Student: How does this 92-residue minibinder sit on its target, the Dialister UPF0102 protein BCB69_01265?

Target: MNKFYLGRLGELLTIQYLKAKGYKLLIHSYKRAHGEIDLIMQDKDVLVFIEVKTRSSKYFGEPIESVTMHKIQKIRFTAKQFLIEKDIHNKEVRFDVVEVKLYQGKNAKFRHIRNAF

Starting design: MSESDEELVARLFRFLRGEEGGDFWRELKDGEKERLVDLLIELMMAPDLSPEDRVFLFNLMLFLVREMKDMSPEEKKKKEKEIEEVFKEKLQ

Tutor: All structures and outcomes here are computed, not measured. The binder's fourth helix lays Phe56, Leu60 and Phe63 along a target helix bearing Tyr5, Leu9 and Leu12, which the binder's first helix also touches. Binder Asn59 hydrogen-bonds to the backbone of target Tyr103, in a loop running to Ala108. Binder Arg66 and Glu67 hydrogen-bond to target Asn107 and Gln16, respectively.

Student: With that as the current lead, is predicted binding up, down or flat after F56W, F63N and E67H?

Tutor: Far down, with no reliable pose. Binder Phe56 nestles among target Met1, Tyr5, Leu6 and Leu9, where tryptophan may be too bulky. The other swaps disturb contacts with target Leu12 and Gln16, so the blame can't be divided.

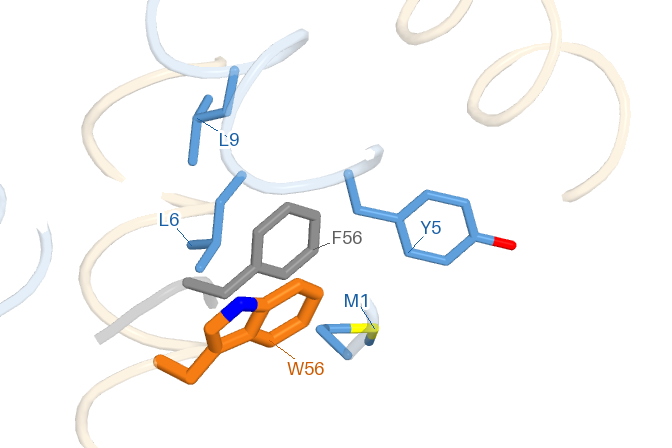
F56W overlaid on the earlier pose near target Met1, Tyr5, Leu6 and Leu9, with the old side chain gray, the new orange and target residues blue. In every panel, a dashed line is a polar contact in that particular model; only those that persist from model to model count as bonds in the text.

Student: Is K77E predicted to outperform the current lead?

Tutor: No, they perform alike. Neither side chain at this fifth-helix position keeps contact with the target, which probably makes the charge reversal harmless.

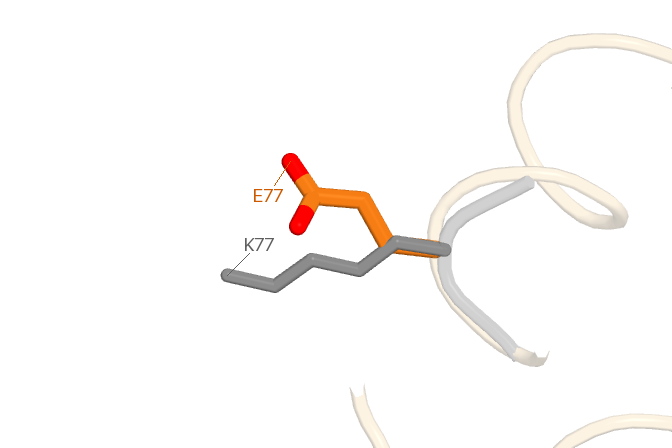
K77E, with no target residue near enough to draw.

Student: How do F15D and F63T affect the computed favourability of binding?

Tutor: It drops sharply, and the binder's placement becomes uncertain. Both rings normally cover target Leu12, and a charged aspartate and a small threonine are probably poor partners for that greasy side chain.

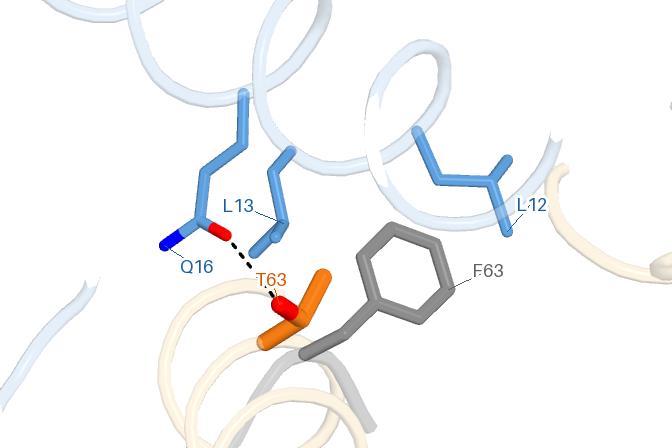
F63T beside target Leu12, Leu13 and Gln16.

Student: If built, would a design with R17N and R66I beat the current lead?

Tutor: Probably not; it would fall short. Binder Asn17 still touches target Tyr5, and binder Ile66 still touches target Gln16. Isoleucine can't supply arginine's hydrogen bond to target Asn107, a plausible but unisolated cause.

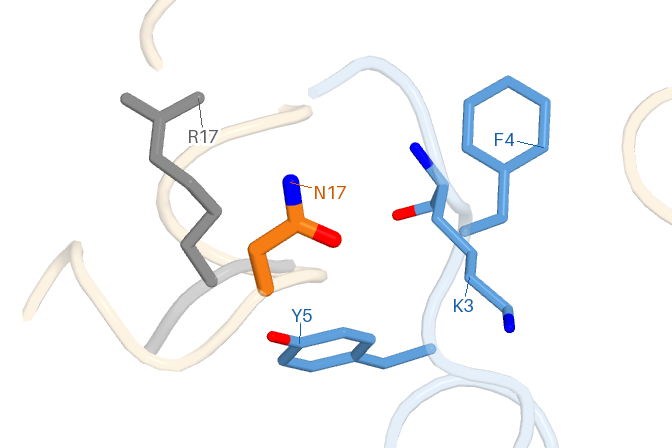
R17N beside target Lys3, Phe4 and Tyr5.

Student: Which way does predicted binding move after W25F and R54Q?

Tutor: It stays flat. Binder Phe25 keeps target Leu12 but loses Ile15, while binder Gln54 meets target Gln104 as arginine does. The lost contact seems dispensable.

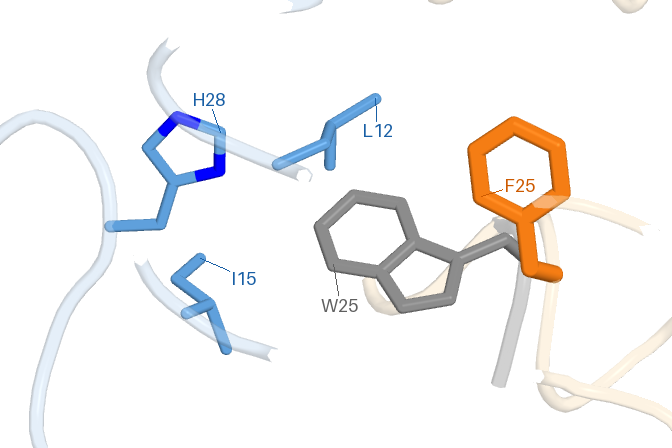
W25F beside target Leu12, Ile15 and His28.

Student: Does a design with R17L and F56V outperform the current lead?

Tutor: No, it is predicted to underperform badly, with no dependable pose. Both original residues touch target Tyr5. Valine probably underfills the hydrophobic patch that binder Phe56 covers, though R17L may contribute.

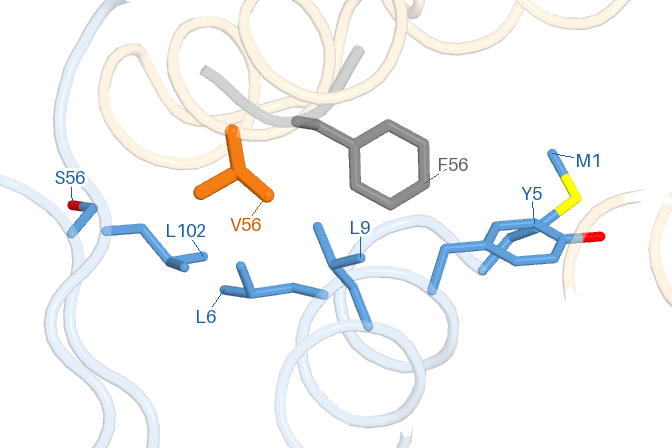
F56V near target Met1, Tyr5, Leu6 and Leu9.

Student: What do L16S, G18E and L60M do to modelled binding?

Tutor: It becomes far less favourable, and no clear pose emerges. Binder Leu16 and Leu60 rest against target Tyr5 and Leu9, while binder Gly18 grazes target Phe4 and Arg8. Losing hydrophobic surface or glycine's flexibility could each matter.

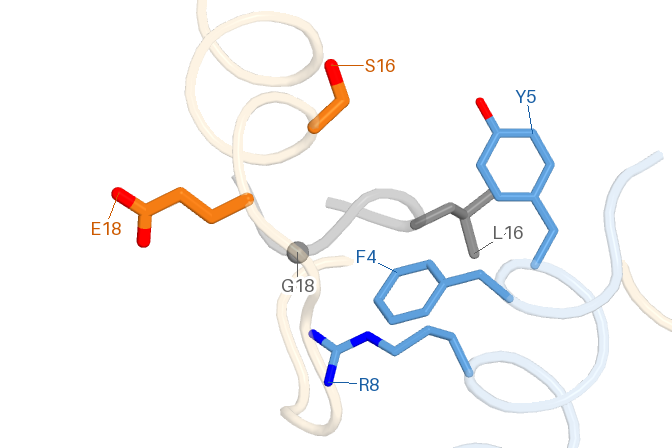
L16S and G18E overlaid on the earlier pose near target Phe4, Tyr5 and Arg8.

Student: Would D23E with N59Y beat the current lead, if built?

Tutor: Probably not; it would be weaker. Binder position 23 stays off the interface. Binder Tyr59 adds contacts with target Leu9, Leu13 and Ala108 and a hydrogen bond to the Lys106 backbone, but binder Val55 and Phe58 lose contacts. The large ring may displace its neighbours.

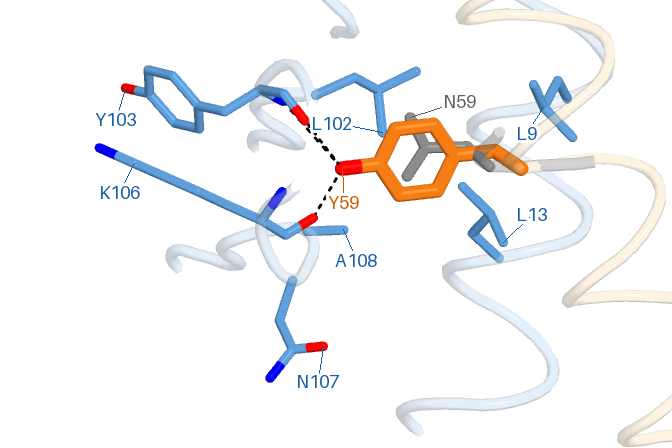
N59Y among target Leu9, Leu13, Leu102 and Tyr103.

Student: Up, down or flat after N59E, F63S and F87S?

Tutor: Predicted binding is far down, without a trustworthy pose. The serines remove rings that meet target Leu12 and Gln104, and glutamate may put a charge against target Leu102. Any of these could hurt.

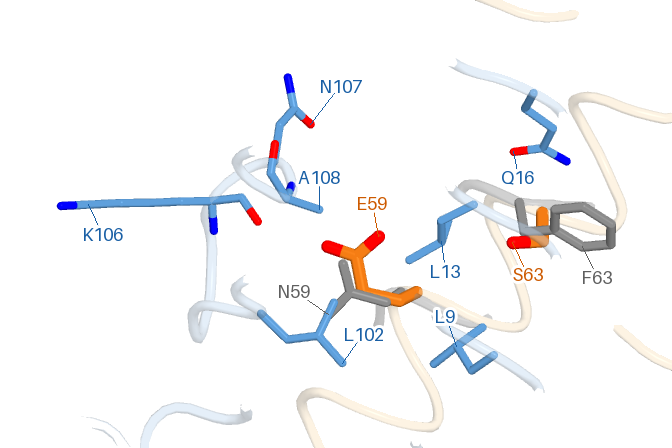
N59E and F63S near target Leu13, Gln16 and Leu102.

Student: Is N59Y with E67T expected to outperform the current lead?

Tutor: No, it underperforms greatly. Tyrosine again gains contacts while neighbours, here binder Asp53, Val55 and Phe56, lose some. Binder Thr67 also lacks glutamate's hydrogen bond to target Gln16, which may deepen the loss.

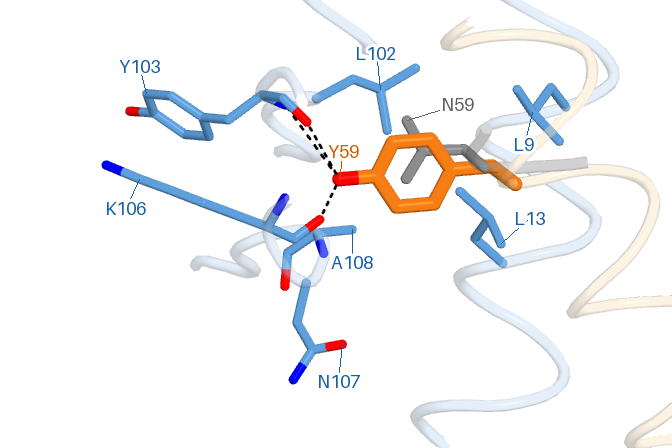
N59Y near target Leu102, Tyr103, Lys106 and Ala108.

Student: How is computed favourability affected by G22I and N59H?

Tutor: It goes up, and this design becomes the current lead. Binder His59 keeps asparagine's contacts, reaches target Asn107 and Ala108, and hydrogen-bonds to the target's Lys106 backbone. A compact polar ring seems to suit this loop. Binder Ile22 makes no lasting contact but may steady its helix better than glycine, so neither swap gets sole credit.

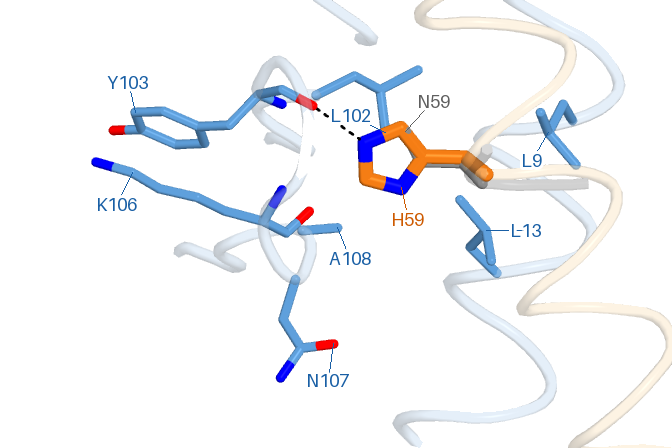
N59H beside target Leu102, Tyr103, Lys106, Asn107 and Ala108.

Student: Where does predicted binding go after R17M?

Tutor: It stays flat. Methionine still touches target Tyr5 but loses arginine's hydrogen bond to it and the contact with target Phe4. New contacts from binder Phe15 may offset this and the losses at binder Phe13 and Asp53.

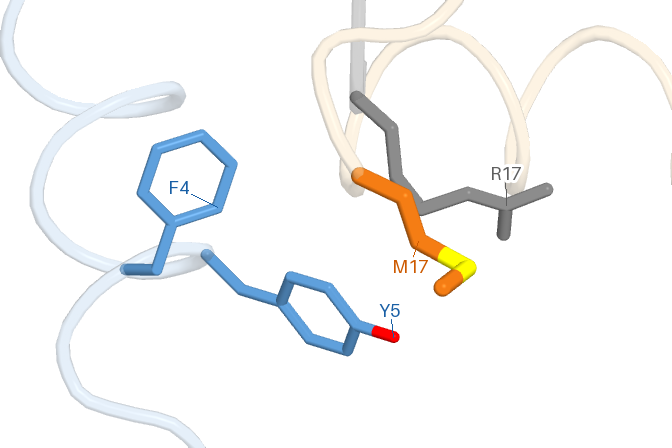
R17M beside target Phe4 and Tyr5.

Student: Is W25L predicted to outperform the current lead?

Tutor: Yes, and the swap is carried forward. Binder Trp25 has no stable contact in the preceding lead, whereas leucine meets target Leu12. Binder Phe15 and Ile22 also reach target His28, although binder Phe13 and Arg17 lose contacts. The smaller side chain may let this edge settle closer.

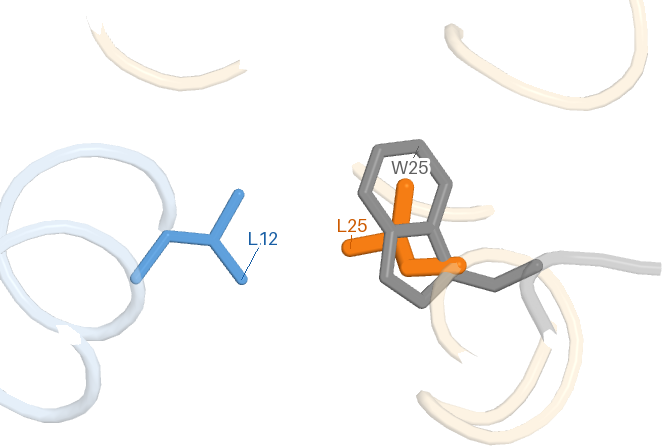
W25L beside target Leu12.

Student: How does modelled binding respond to D53L, H59F and R66E?

Tutor: It weakens greatly, leaving the pose unresolved. The original side chains hydrogen-bond to the target's Met1 backbone, Tyr103 backbone and Asn107. Two nonpolar replacements and a charge reversal probably break those links.

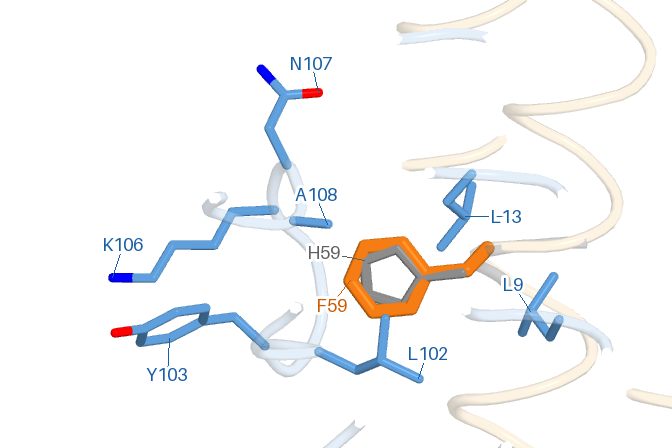
H59F overlaid on the earlier pose near target Leu102, Tyr103 and Asn107.

Student: Would H59Y alone beat the current lead?

Tutor: Probably not; it would fall far short. Tyrosine keeps histidine's partners and adds target Leu9 and Lys106, but binder Phe58 loses target Lys106 and binder Phe63 loses target Leu13. This isolates tyrosine as harmful, perhaps through crowding: more contacts at one position needn't improve the whole interface.

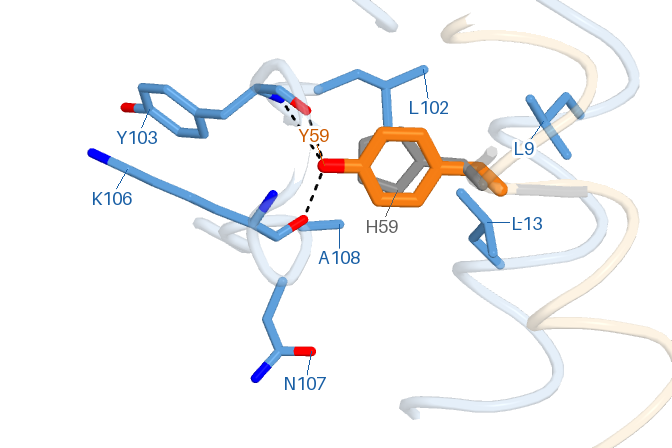
H59Y among target Leu9, Leu13, Leu102 and Lys106.

Student: And H59Y with E67T: up, down or flat?

Tutor: Far down in the predictions. The same neighbouring contacts vanish, and target Gln16 loses its hydrogen bonds to binder Glu67 and the binder's Phe63 backbone, though threonine still touches it. Tyrosine alone is so costly that threonine's share is unclear.

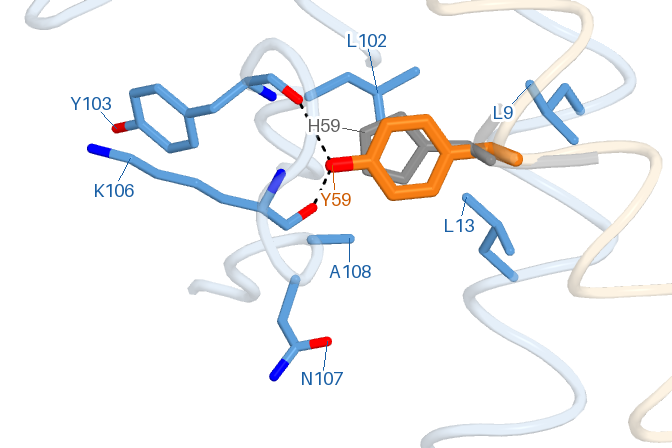
H59Y near target Leu9, Tyr103, Lys106 and Ala108.

Student: Does F58K outperform the current lead?

Tutor: No, they are predicted to perform alike. Binder Phe58 lies against target Gly105 and Lys106, while lysine hydrogen-bonds to the backbone of target Gln104 and Gly105. It looks like an even trade, and phenylalanine stays.

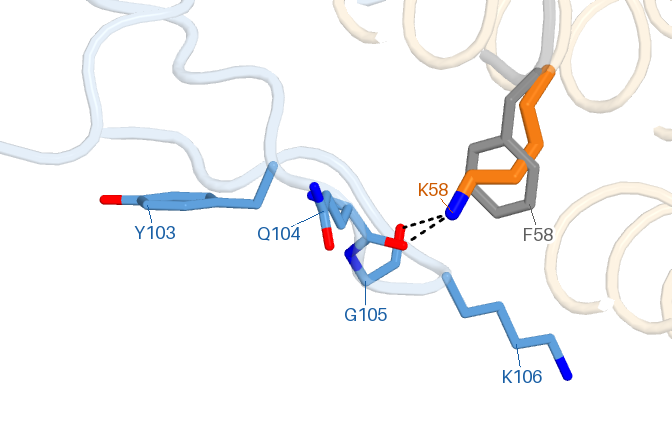
F58K beside target Gln104, Gly105 and Lys106.

Student: What happens to computed favourability with F15N, L60I and F87E?

Tutor: It falls steeply. Binder Ile60 and Glu87 retain their predecessors' partners, but binder Asn15 lets go of target Arg8, Leu12 and His28, and binder Ile22 and Leu25 lose contacts too. That points toward F15N without isolating it.

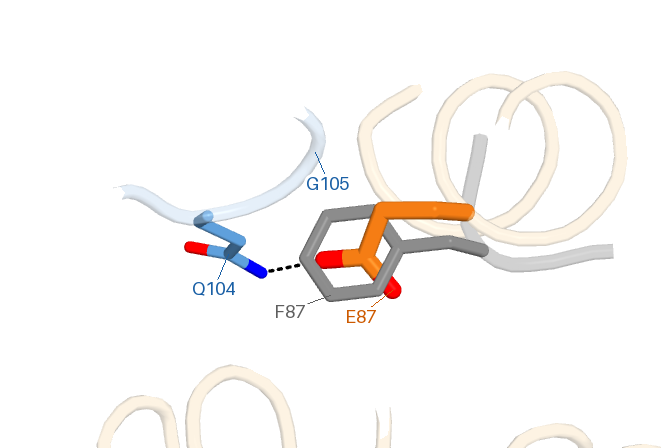
F87E beside target Gln104 and Gly105.

Student: If built, would a design with L43K, D53E and E84R beat the current lead?

Tutor: Most likely, yes, and all three are kept. Binder Glu84 only brushes target Gly105, whereas arginine, a long hydrogen-bond donor, bonds to that backbone and to target Asn107. Binder Lys43 stays off the interface, and binder Glu53 touches target Met1 without aspartate's hydrogen bond. Arginine is the likeliest contributor, though the swaps arrive together.

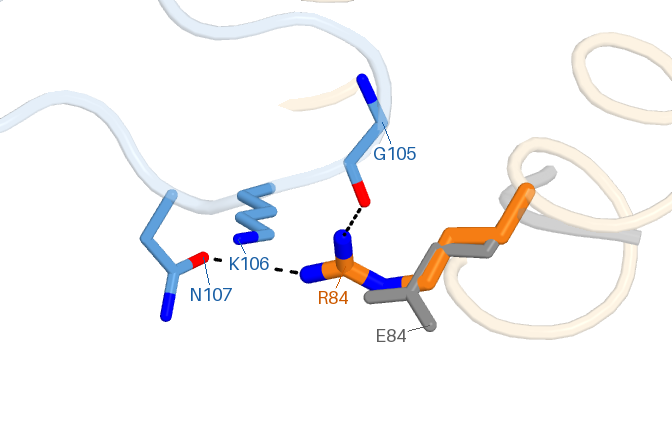
E84R beside target Gly105, Lys106 and Asn107.

Student: Which design is best overall?

Tutor: The one carrying G22I, W25L, L43K, D53E, N59H and E84R. Its predicted binding is far better than the starting design's, and its interface is modelled with confidence.

Final design: MSESDEELVARLFRFLRGEEGIDFLRELKDGEKERLVDLLIEKMMAPDLSPEERVFLFHLMLFLVREMKDMSPEEKKKKEKEIREVFKEKLQ

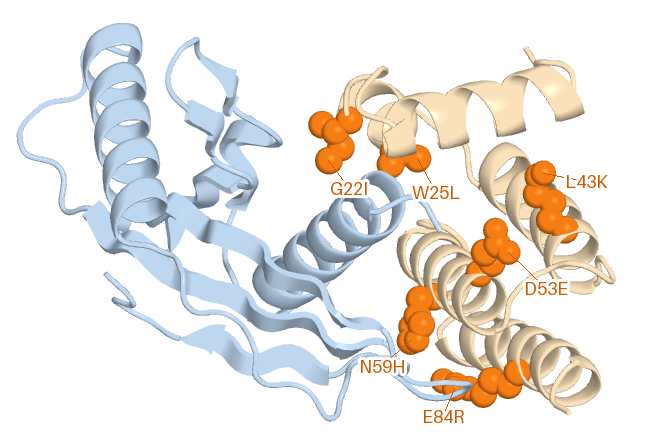
The final complex, with the target pale blue, the binder pale orange and side chains that differ from the start as orange spheres.

Student: So what does this target want from a binder?

Tutor: The predictions favour hydrophobic cover over target Tyr5, Leu9 and Leu12, supplied by binder Phe15, Phe56 and Phe63 with Leu16, Leu25 and Leu60. Along the target loop they favour hydrogen-bond donors: a compact histidine at binder position 59 and long arginines at 66 and 84. Binder Glu67 provides a polar partner for target Gln16, while binder positions 17, 58 and 77 tolerate some change.

They disfavour tyrosine at binder position 59, and designs that shrink the central phenylalanines, make them polar or remove Arg66, although the evidence for those last warnings comes from combined swaps.